Design review of an antibody Fv against a WXG100 family protein

A helical glutamate, ringed in the starting model by a tyrosine, an arginine and a lysine from VL, was the most distinctive residue of this site. It belonged to a WXG100 family type VII secretion target from Promicromonosporaceae.

Target sequence: MTGDMLGLDIEAVREMANVLRQQAEEVRSTVQDITAQLGETEWMGPDADQFEEEWTNTHASKLNEIAAALENFAGTAEANAAEQEGTSSSL

Starting Fv: VH: EVQLVQSGAEVKKPGSSVKVSCKASGGSIVSHIVSWVRQAPGQGLEWMGGINAELGKLNYAQKFQGRVTITADESTSTAYMELSSLRSEDTAVYYCARPVVTGGELRESWGQGTLVTVSS VL: NFMLTQPHSVSESPGKTVTISCTRSSGSIEDHYIYWYQQRPGSAPTTVIYRDDKRPSGVPDRFSGSIDSSSNSASLTISGLKTEDEADYYCQSKTDKKLGRVFGGGTKLTVL

Backbone model:
């Protein structure tokens, strides 16, 4: 067992933070793409009304909340990595 | 439960503008459709426009196109409706409304209404 | 664009049943869901029927909604009328314009 496997891998944690930010951006882009497709006027009727109501008032907002959660996790991971890096440097 | 609190009554001269605010508590203003609806004295409900700020969706009734501006501010949880070039016919109670979805049920939260009186 | 036409007023005695119609002027009533709102004097509207025939919790089951495609209309039916049902009632539909809404002219219900 190596010493590197026993400690916080600062570089891996930072890479995970970057992946989380990129995935959050992709989730937000998906919301915009679906919203744009619903802007097409080809789908009519009560089923279309219900989907638009649920998308506009619930699903899109929940996806954006997930994106925000991913961004928050990335921020926490980066803060932890920076704290560990500062502690190791002062020894 | 989401509550919408609107700004107070206003008395305006013809040709001026009015900006009515609608502040949400217990819920978001930008993540849902906010509708603006007015009601002239003794008359019915009339849709003026709507916004979903989070999704960048905005539309106005043709009747008000060019005179109405609807906006929303996430940081204050407040939506606004501004009506310009006021006429006596614009005397009405102005409402904001937002959907509330709970357990698959759909209802609306309405503000208390804002009376705008346009007189010389 | 289209209009939703309601009778200006209806009246009926306590315990009886009233039906308020909502007729679409052009295009099909089936193109969009119909919603019904109650408005008491000095108050904002409240939802009594959503998506044609559904009641939110807290709305009495004597309120019902229906669609009649042959007359191109929706109806709000209130059975077992109570004096507290005295109010204005509006039907509402979405339009083909994004975020667009059309209200009926409203019906004043008097319970005598």

All structures and outcomes described here were computed with a structural model, and none was verified by measurement. Residue numbers run sequentially along each chain and follow no antibody scheme.

The glutamate was target Glu53. At the start, VL covered it along with target Asp49, Gln50 and the loop at Met44 and Gly45, while VH met the helical stretch from target Thr56 to Asn64. Each step was compared with the parent sequence, meaning the best design up to that point.

1. The VL K98L mutant was predicted to bind the target more avidly than the parent sequence. In CDR-L3, Lys98 had donated a hydrogen bond to the backbone of target Leu38, whereas leucine rested against target Glu52. VH Leu55 and Lys57 also came into contact with target Thr35. The position probably gained more from a nonpolar surface than from a hydrogen bond at the tip of a flexible, charged side chain. The swap was carried forward.

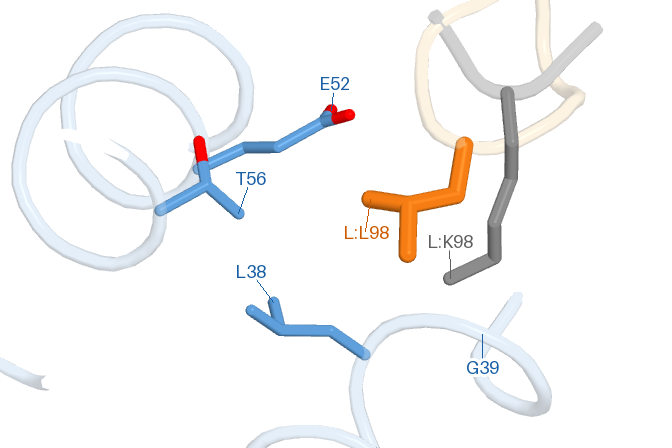
VL K98L is shown with the old side chain in gray, the new one in orange, and target Leu38, Gly39, Glu52 and Thr56 in blue. Each close-up shows one of several predicted models, with close polar atoms joined by dashes; some don't hold up in repeat predictions, and the text doesn't count them.

2. For binding to the target, VH L106P + VL D31G was computed to be neutral. VH position 106, in CDR-H3, only grazed target Glu53 as either leucine or proline. In CDR-L1, Asp31 had leaned on target Met44 and formed a main-chain hydrogen bond with target Gly45. Glycine kept only a light touch there, and VL Tyr33 lost its packing against target Asp49 and Gln50. Either these contacts were worth little or the swaps offset each other. The parent sequence was retained.

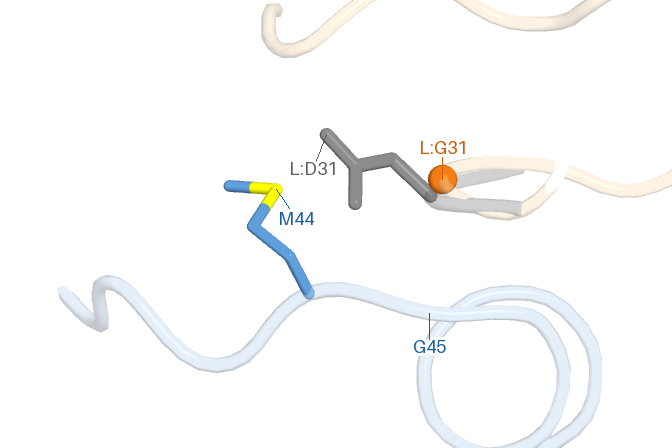
VL D31G is shown beside target Met44 and Gly45.

3. Were the binder to take on VH I33A + VL L98Y, the expected result would be an improvement in binding. Alanine in CDR-H1 gave up the isoleucine's contact with target Thr56 but kept the backbone hydrogen bond to target Asn57. The VL tyrosine preserved the leucine's contact with target Glu52 and also reached Thr56, packing against it and hydrogen bonding to it. VH Asn52 settled against that threonine as VH Leu55 left it. A ring tipped with a hydroxyl plausibly suited this partly polar surface, and alanine may have made room, but neither swap was tested alone. Both were carried forward.

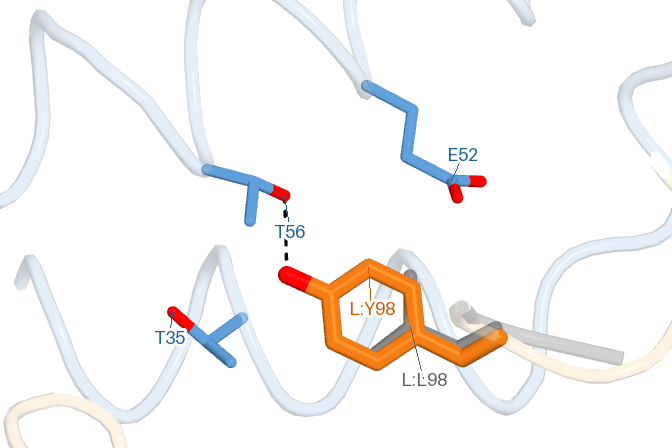
VL L98Y is shown with target Thr35, Glu52 and Thr56.

4. The VL D31G + Y35P mutant was predicted to bind less avidly than the parent sequence. Of these CDR-L1 residues, Gly31 kept the main-chain hydrogen bond to target Gly45, but Pro35 had nothing to replace the tyrosine's hydrogen bond to target Glu53. VL Lys94 lost its packing against target Asp49 and Glu53, although VL Tyr33 gained contacts with target Pro46 and Glu53. Since the glycine had been tolerated in step 2, the likelier cause was the proline, which removed a hydroxyl and may have strained the backbone. Neither swap was kept.

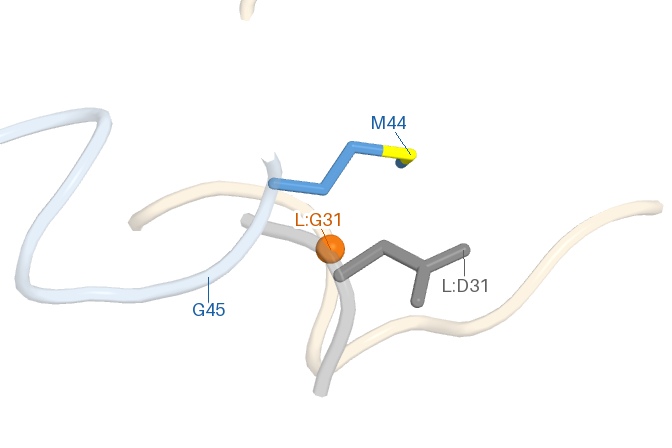
VL D31G is drawn with target Met44 and Gly45.

5. For modelled binding, VH P99S was neutral. Pro99 in CDR-H3 had sat against target Asn57, which serine hardly reached. Nearby, VH Val101 picked up contact with target Glu53 and a backbone hydrogen bond to target Thr58. A more flexible loop may have traded one contact for others of similar value. The parent sequence kept its proline.

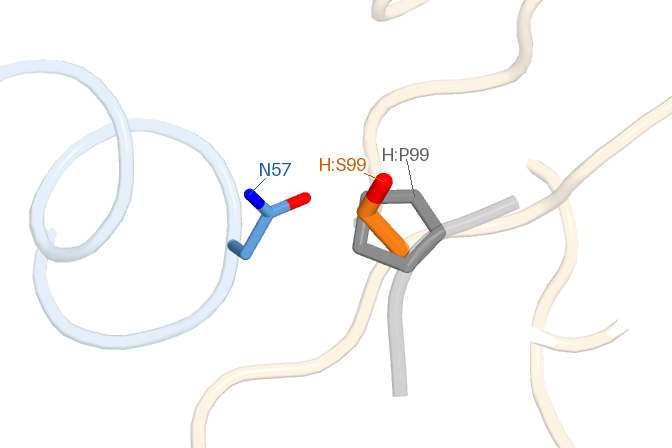
VH P99S is shown next to target Asn57.

6. Were the binder to take on VL K94H, the predicted result would be a large loss of binding. Lys94 in CDR-L3 had lain against target Asp49 and Glu53 and formed salt bridges with target Glu52 and Glu53. The mutant could not be placed reliably on the target, so its contacts remained uncertain. Histidine, shorter and mostly uncharged at neutral pH, was presumably a poor partner for this acidic cluster. The swap was dropped.

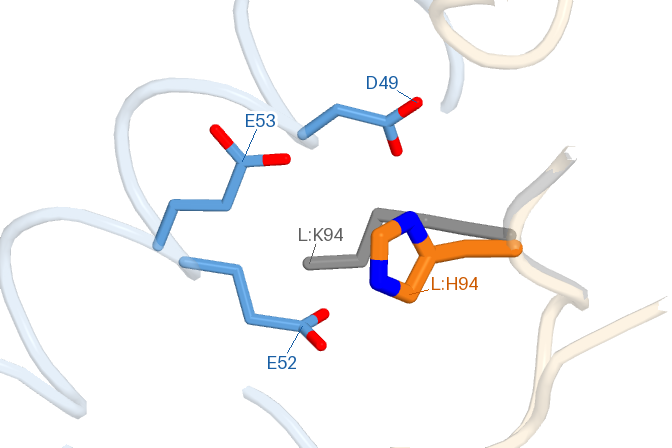
VL K94H is overlaid on the pose of the parent sequence, with target Asp49, Glu52 and Glu53.

7. The VL D31S + L99N mutant was expected to bind far less avidly than the parent sequence. Serine in CDR-L1 lost the main-chain hydrogen bond to target Gly45. In CDR-L3, Leu99 had brushed target Glu52 and Thr56, and asparagine brushed only Glu52. Target Thr56 also lost its hydrogen bond with VL Tyr98 and its packing with VH Asn52, while regaining VH Leu55. The leucine may have helped position its loop, but the swaps were not separated, and the contacts only partly explained so large a drop. Neither was kept.

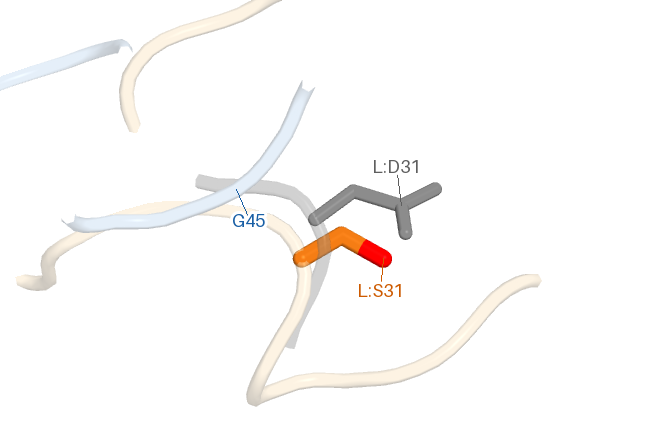
VL D31S is shown beside target Gly45.

8. For binding to the target, VH S31T was predicted to be neutral. Ser31 in CDR-H1 had only skimmed target Thr56, Asn57 and Ser61, and threonine, with its extra methyl group, made firmer contact with Ser61. Meanwhile VH Glu54 exchanged its hydrogen bond to target Asn64 for simple packing. These small changes may have cancelled, and the parent sequence stood.

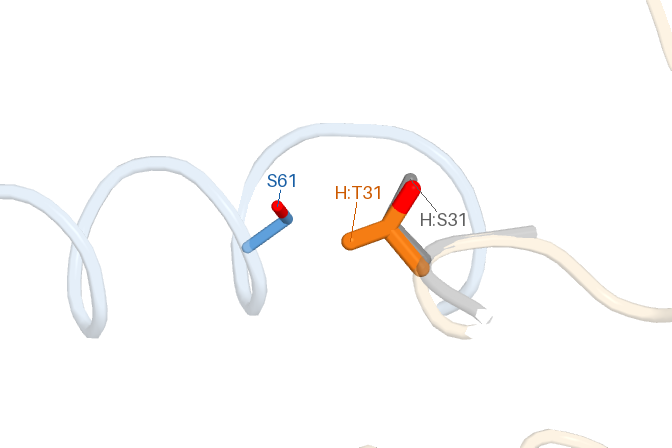
VH S31T is shown with target Ser61.

9. Were the binder to take on VL H32K, the computed result would be a large loss of binding. His32 in CDR-L1 had pressed against target Asp49 and hydrogen bonded to it, while lysine scarcely met it. VL Lys94 shifted from packing against Asp49 to a salt bridge with it, and VL Tyr35 lost its hydrogen bond to target Glu53. The shape and bonding geometry of the histidine ring apparently mattered more than a positive charge near the aspartate. Histidine stayed.

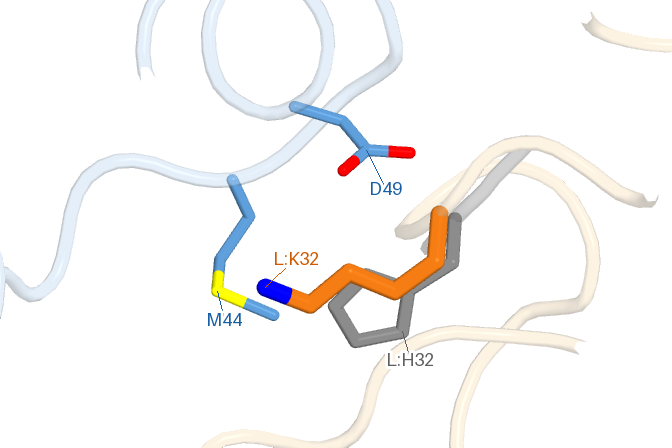
VL H32K is shown with target Met44 and Asp49.

10. The VH E54Q mutant was predicted to bind less avidly than the parent sequence. Glu54 in CDR-H2 had hydrogen bonded to target Ser61 and Asn64 and rested on Ser61. Glutamine bonded to and lay against Asn64 but let go of Ser61. A carboxylate, able to accept hydrogen bonds at either oxygen, probably bridged these polar residues better than an amide did. The swap was not kept.

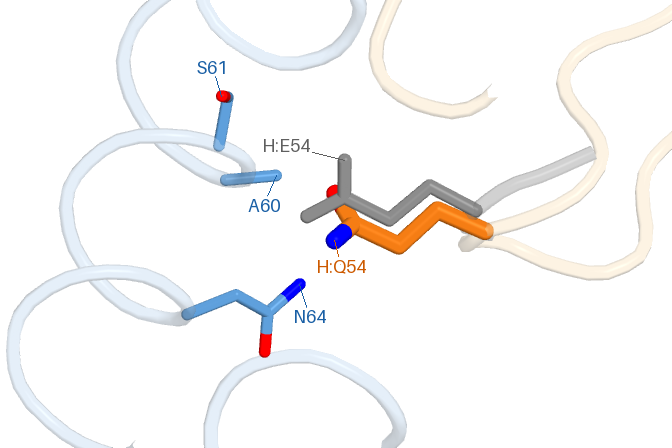
VH E54Q is shown with target Ala60, Ser61 and Asn64.

11. For modelled binding, VL Y98E was strongly detrimental. The CDR-L3 tyrosine had covered target Glu52 and Thr56 and hydrogen bonded to the latter. Glutamate gave up those contacts and brought a negative charge close to Glu52. Repulsion and lost packing probably both contributed, in keeping with the preference for an uncharged side chain suggested by step 1. Tyrosine stayed.

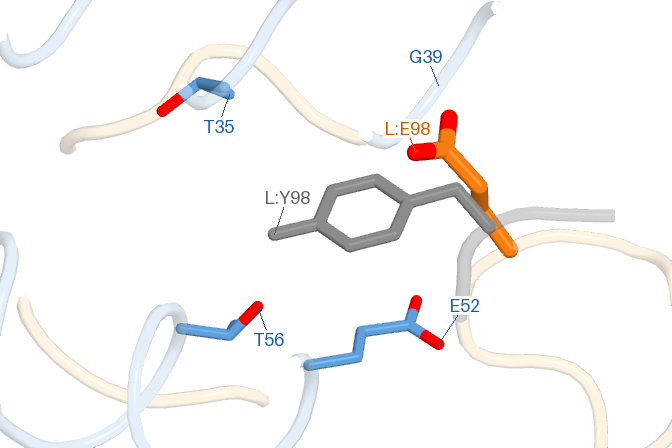
VL Y98E is shown with target Thr35, Gly39, Glu52 and Thr56.

12. Were the binder to take on VH S31R + VL R51Q, the expected result would be a loss of binding. Arginine in CDR-H1 reached farther than serine, contacting target Ser61 and forming a salt bridge with target Glu65. In CDR-L2, Arg51 had lain against target Gln50 and formed a salt bridge with target Glu53, and glutamine offered only a hydrogen bond to Glu53. VH His32 and Asn52 also lost packing against target Asn57 and Thr56, respectively. The new ion pair seemingly did not repay these losses, though neither swap could be blamed alone. Both were dropped.

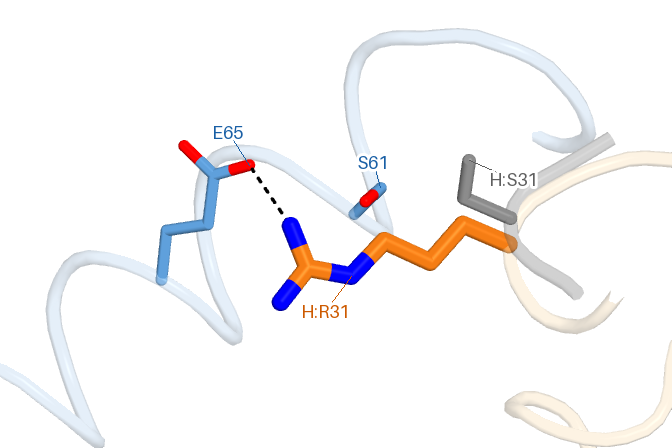
VH S31R is shown with target Ser61 and Glu65.

13. The VL R51T mutant was predicted to bind less avidly than the parent sequence. The short threonine made no lasting contact with the target, so the arginine's hold on target Gln50 and Glu53 disappeared. VL Tyr35 also lost its hydrogen bond to Glu53, and VL Lys94 its packing against target Asp49 and Glu53. This lone swap suggested that a long, positive side chain was needed here and might also steady its neighbours. Arginine stayed.

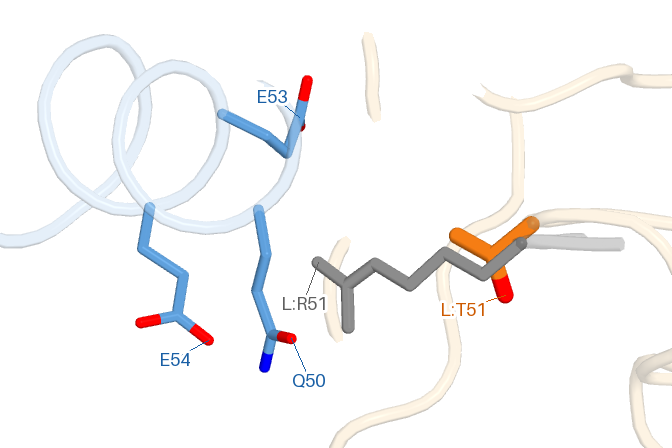
VL R51T is shown with target Gln50, Glu53 and Glu54.

14. For binding to the target, VH N52Q was computed to be beneficial. Like the asparagine before it, glutamine in CDR-H2 lay against target Thr56 and hydrogen bonded to its backbone. The only added contact was VH Glu54 packing against target Asn64. The extra methylene may have let the amide bond with less strain, but the contacts did not clearly explain the gain. The swap was carried forward.

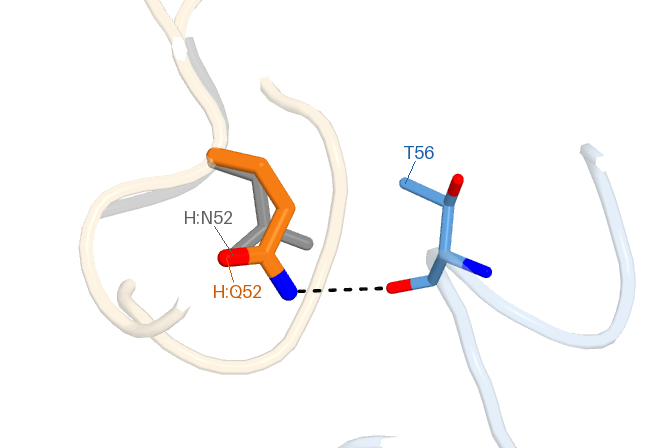
VH N52Q is shown beside target Thr56.

15. Were the binder to take on VH K57V, the predicted result would be an improvement in binding. Lys57 in CDR-H2 had rested against target Thr35, which valine only grazed, so direct contact did not account for the result. A compact, branched residue may have steadied the loop or avoided the cost of partly burying a charge. The swap was carried forward.

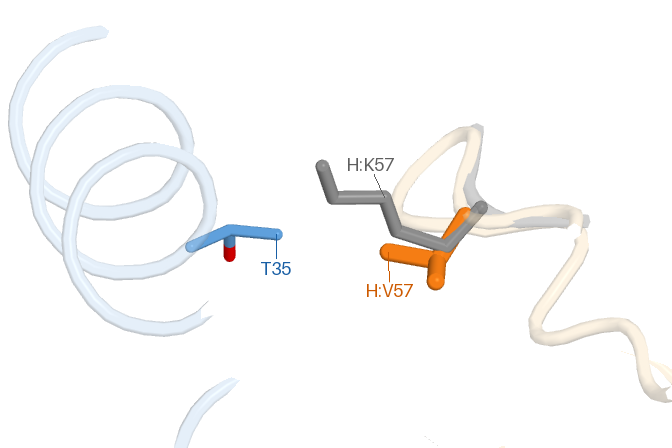
VH K57V is shown beside target Thr35.

The best design overall came from step 15 and differed from the start by VH I33A + N52Q + K57V and VL K98Y. It was predicted to bind far better than the starting Fv, and its interface was modelled with confidence.

Final Fv: VH: EVQLVQSGAEVKKPGSSVKVSCKASGGSIVSHAVSWVRQAPGQGLEWMGGIQAELGVLNYAQKFQGRVTITADESTSTAYMELSSLRSEDTAVYYCARPVVTGGELRESWGQGTLVTVSS VL: NFMLTQPHSVSESPGKTVTISCTRSSGSIEDHYIYWYQQRPGSAPTTVIYRDDKRPSGVPDRFSGSIDSSSNSASLTISGLKTEDEADYYCQSKTDKYLGRVFGGGTKLTVL

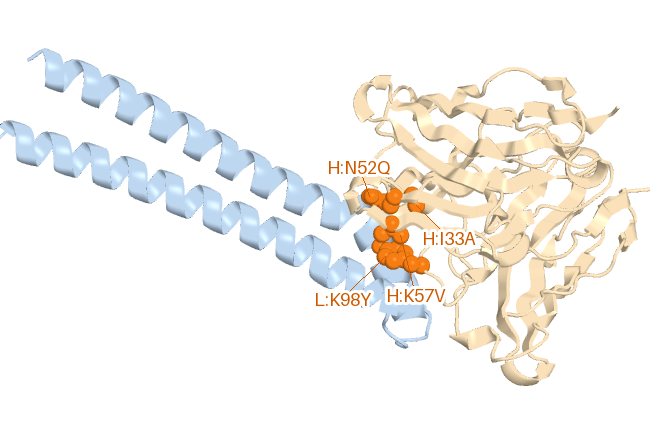
The whole final complex is shown with the target in pale blue, the binder in pale orange, and the side chains that differ from the start as orange spheres.

The predictions favored a binder that met the acidic patch of target Asp49, Glu52 and Glu53 with long, positive side chains at VL Lys94 and Arg51, a hydrogen-bonding ring at VL His32 and, less certainly, the hydroxyl of VL Tyr35. At VL 98 they favored a bulky, uncharged residue, with tyrosine spanning target Glu52 and Thr56 in the company of VH Ala33. In CDR-H2 they favored Gln52 at the backbone of target Thr56, the carboxylate of Glu54 between target Ser61 and Asn64, and valine over lysine at VH 57. Threonine at VH 31 and serine at VH 99 made little predicted difference. The models disfavored an acid next to target Glu52, shorter neutral residues at VL 51 or 94, and lysine in place of VL His32, as well as the paired swaps that included proline at VL 35 or asparagine at VL 99.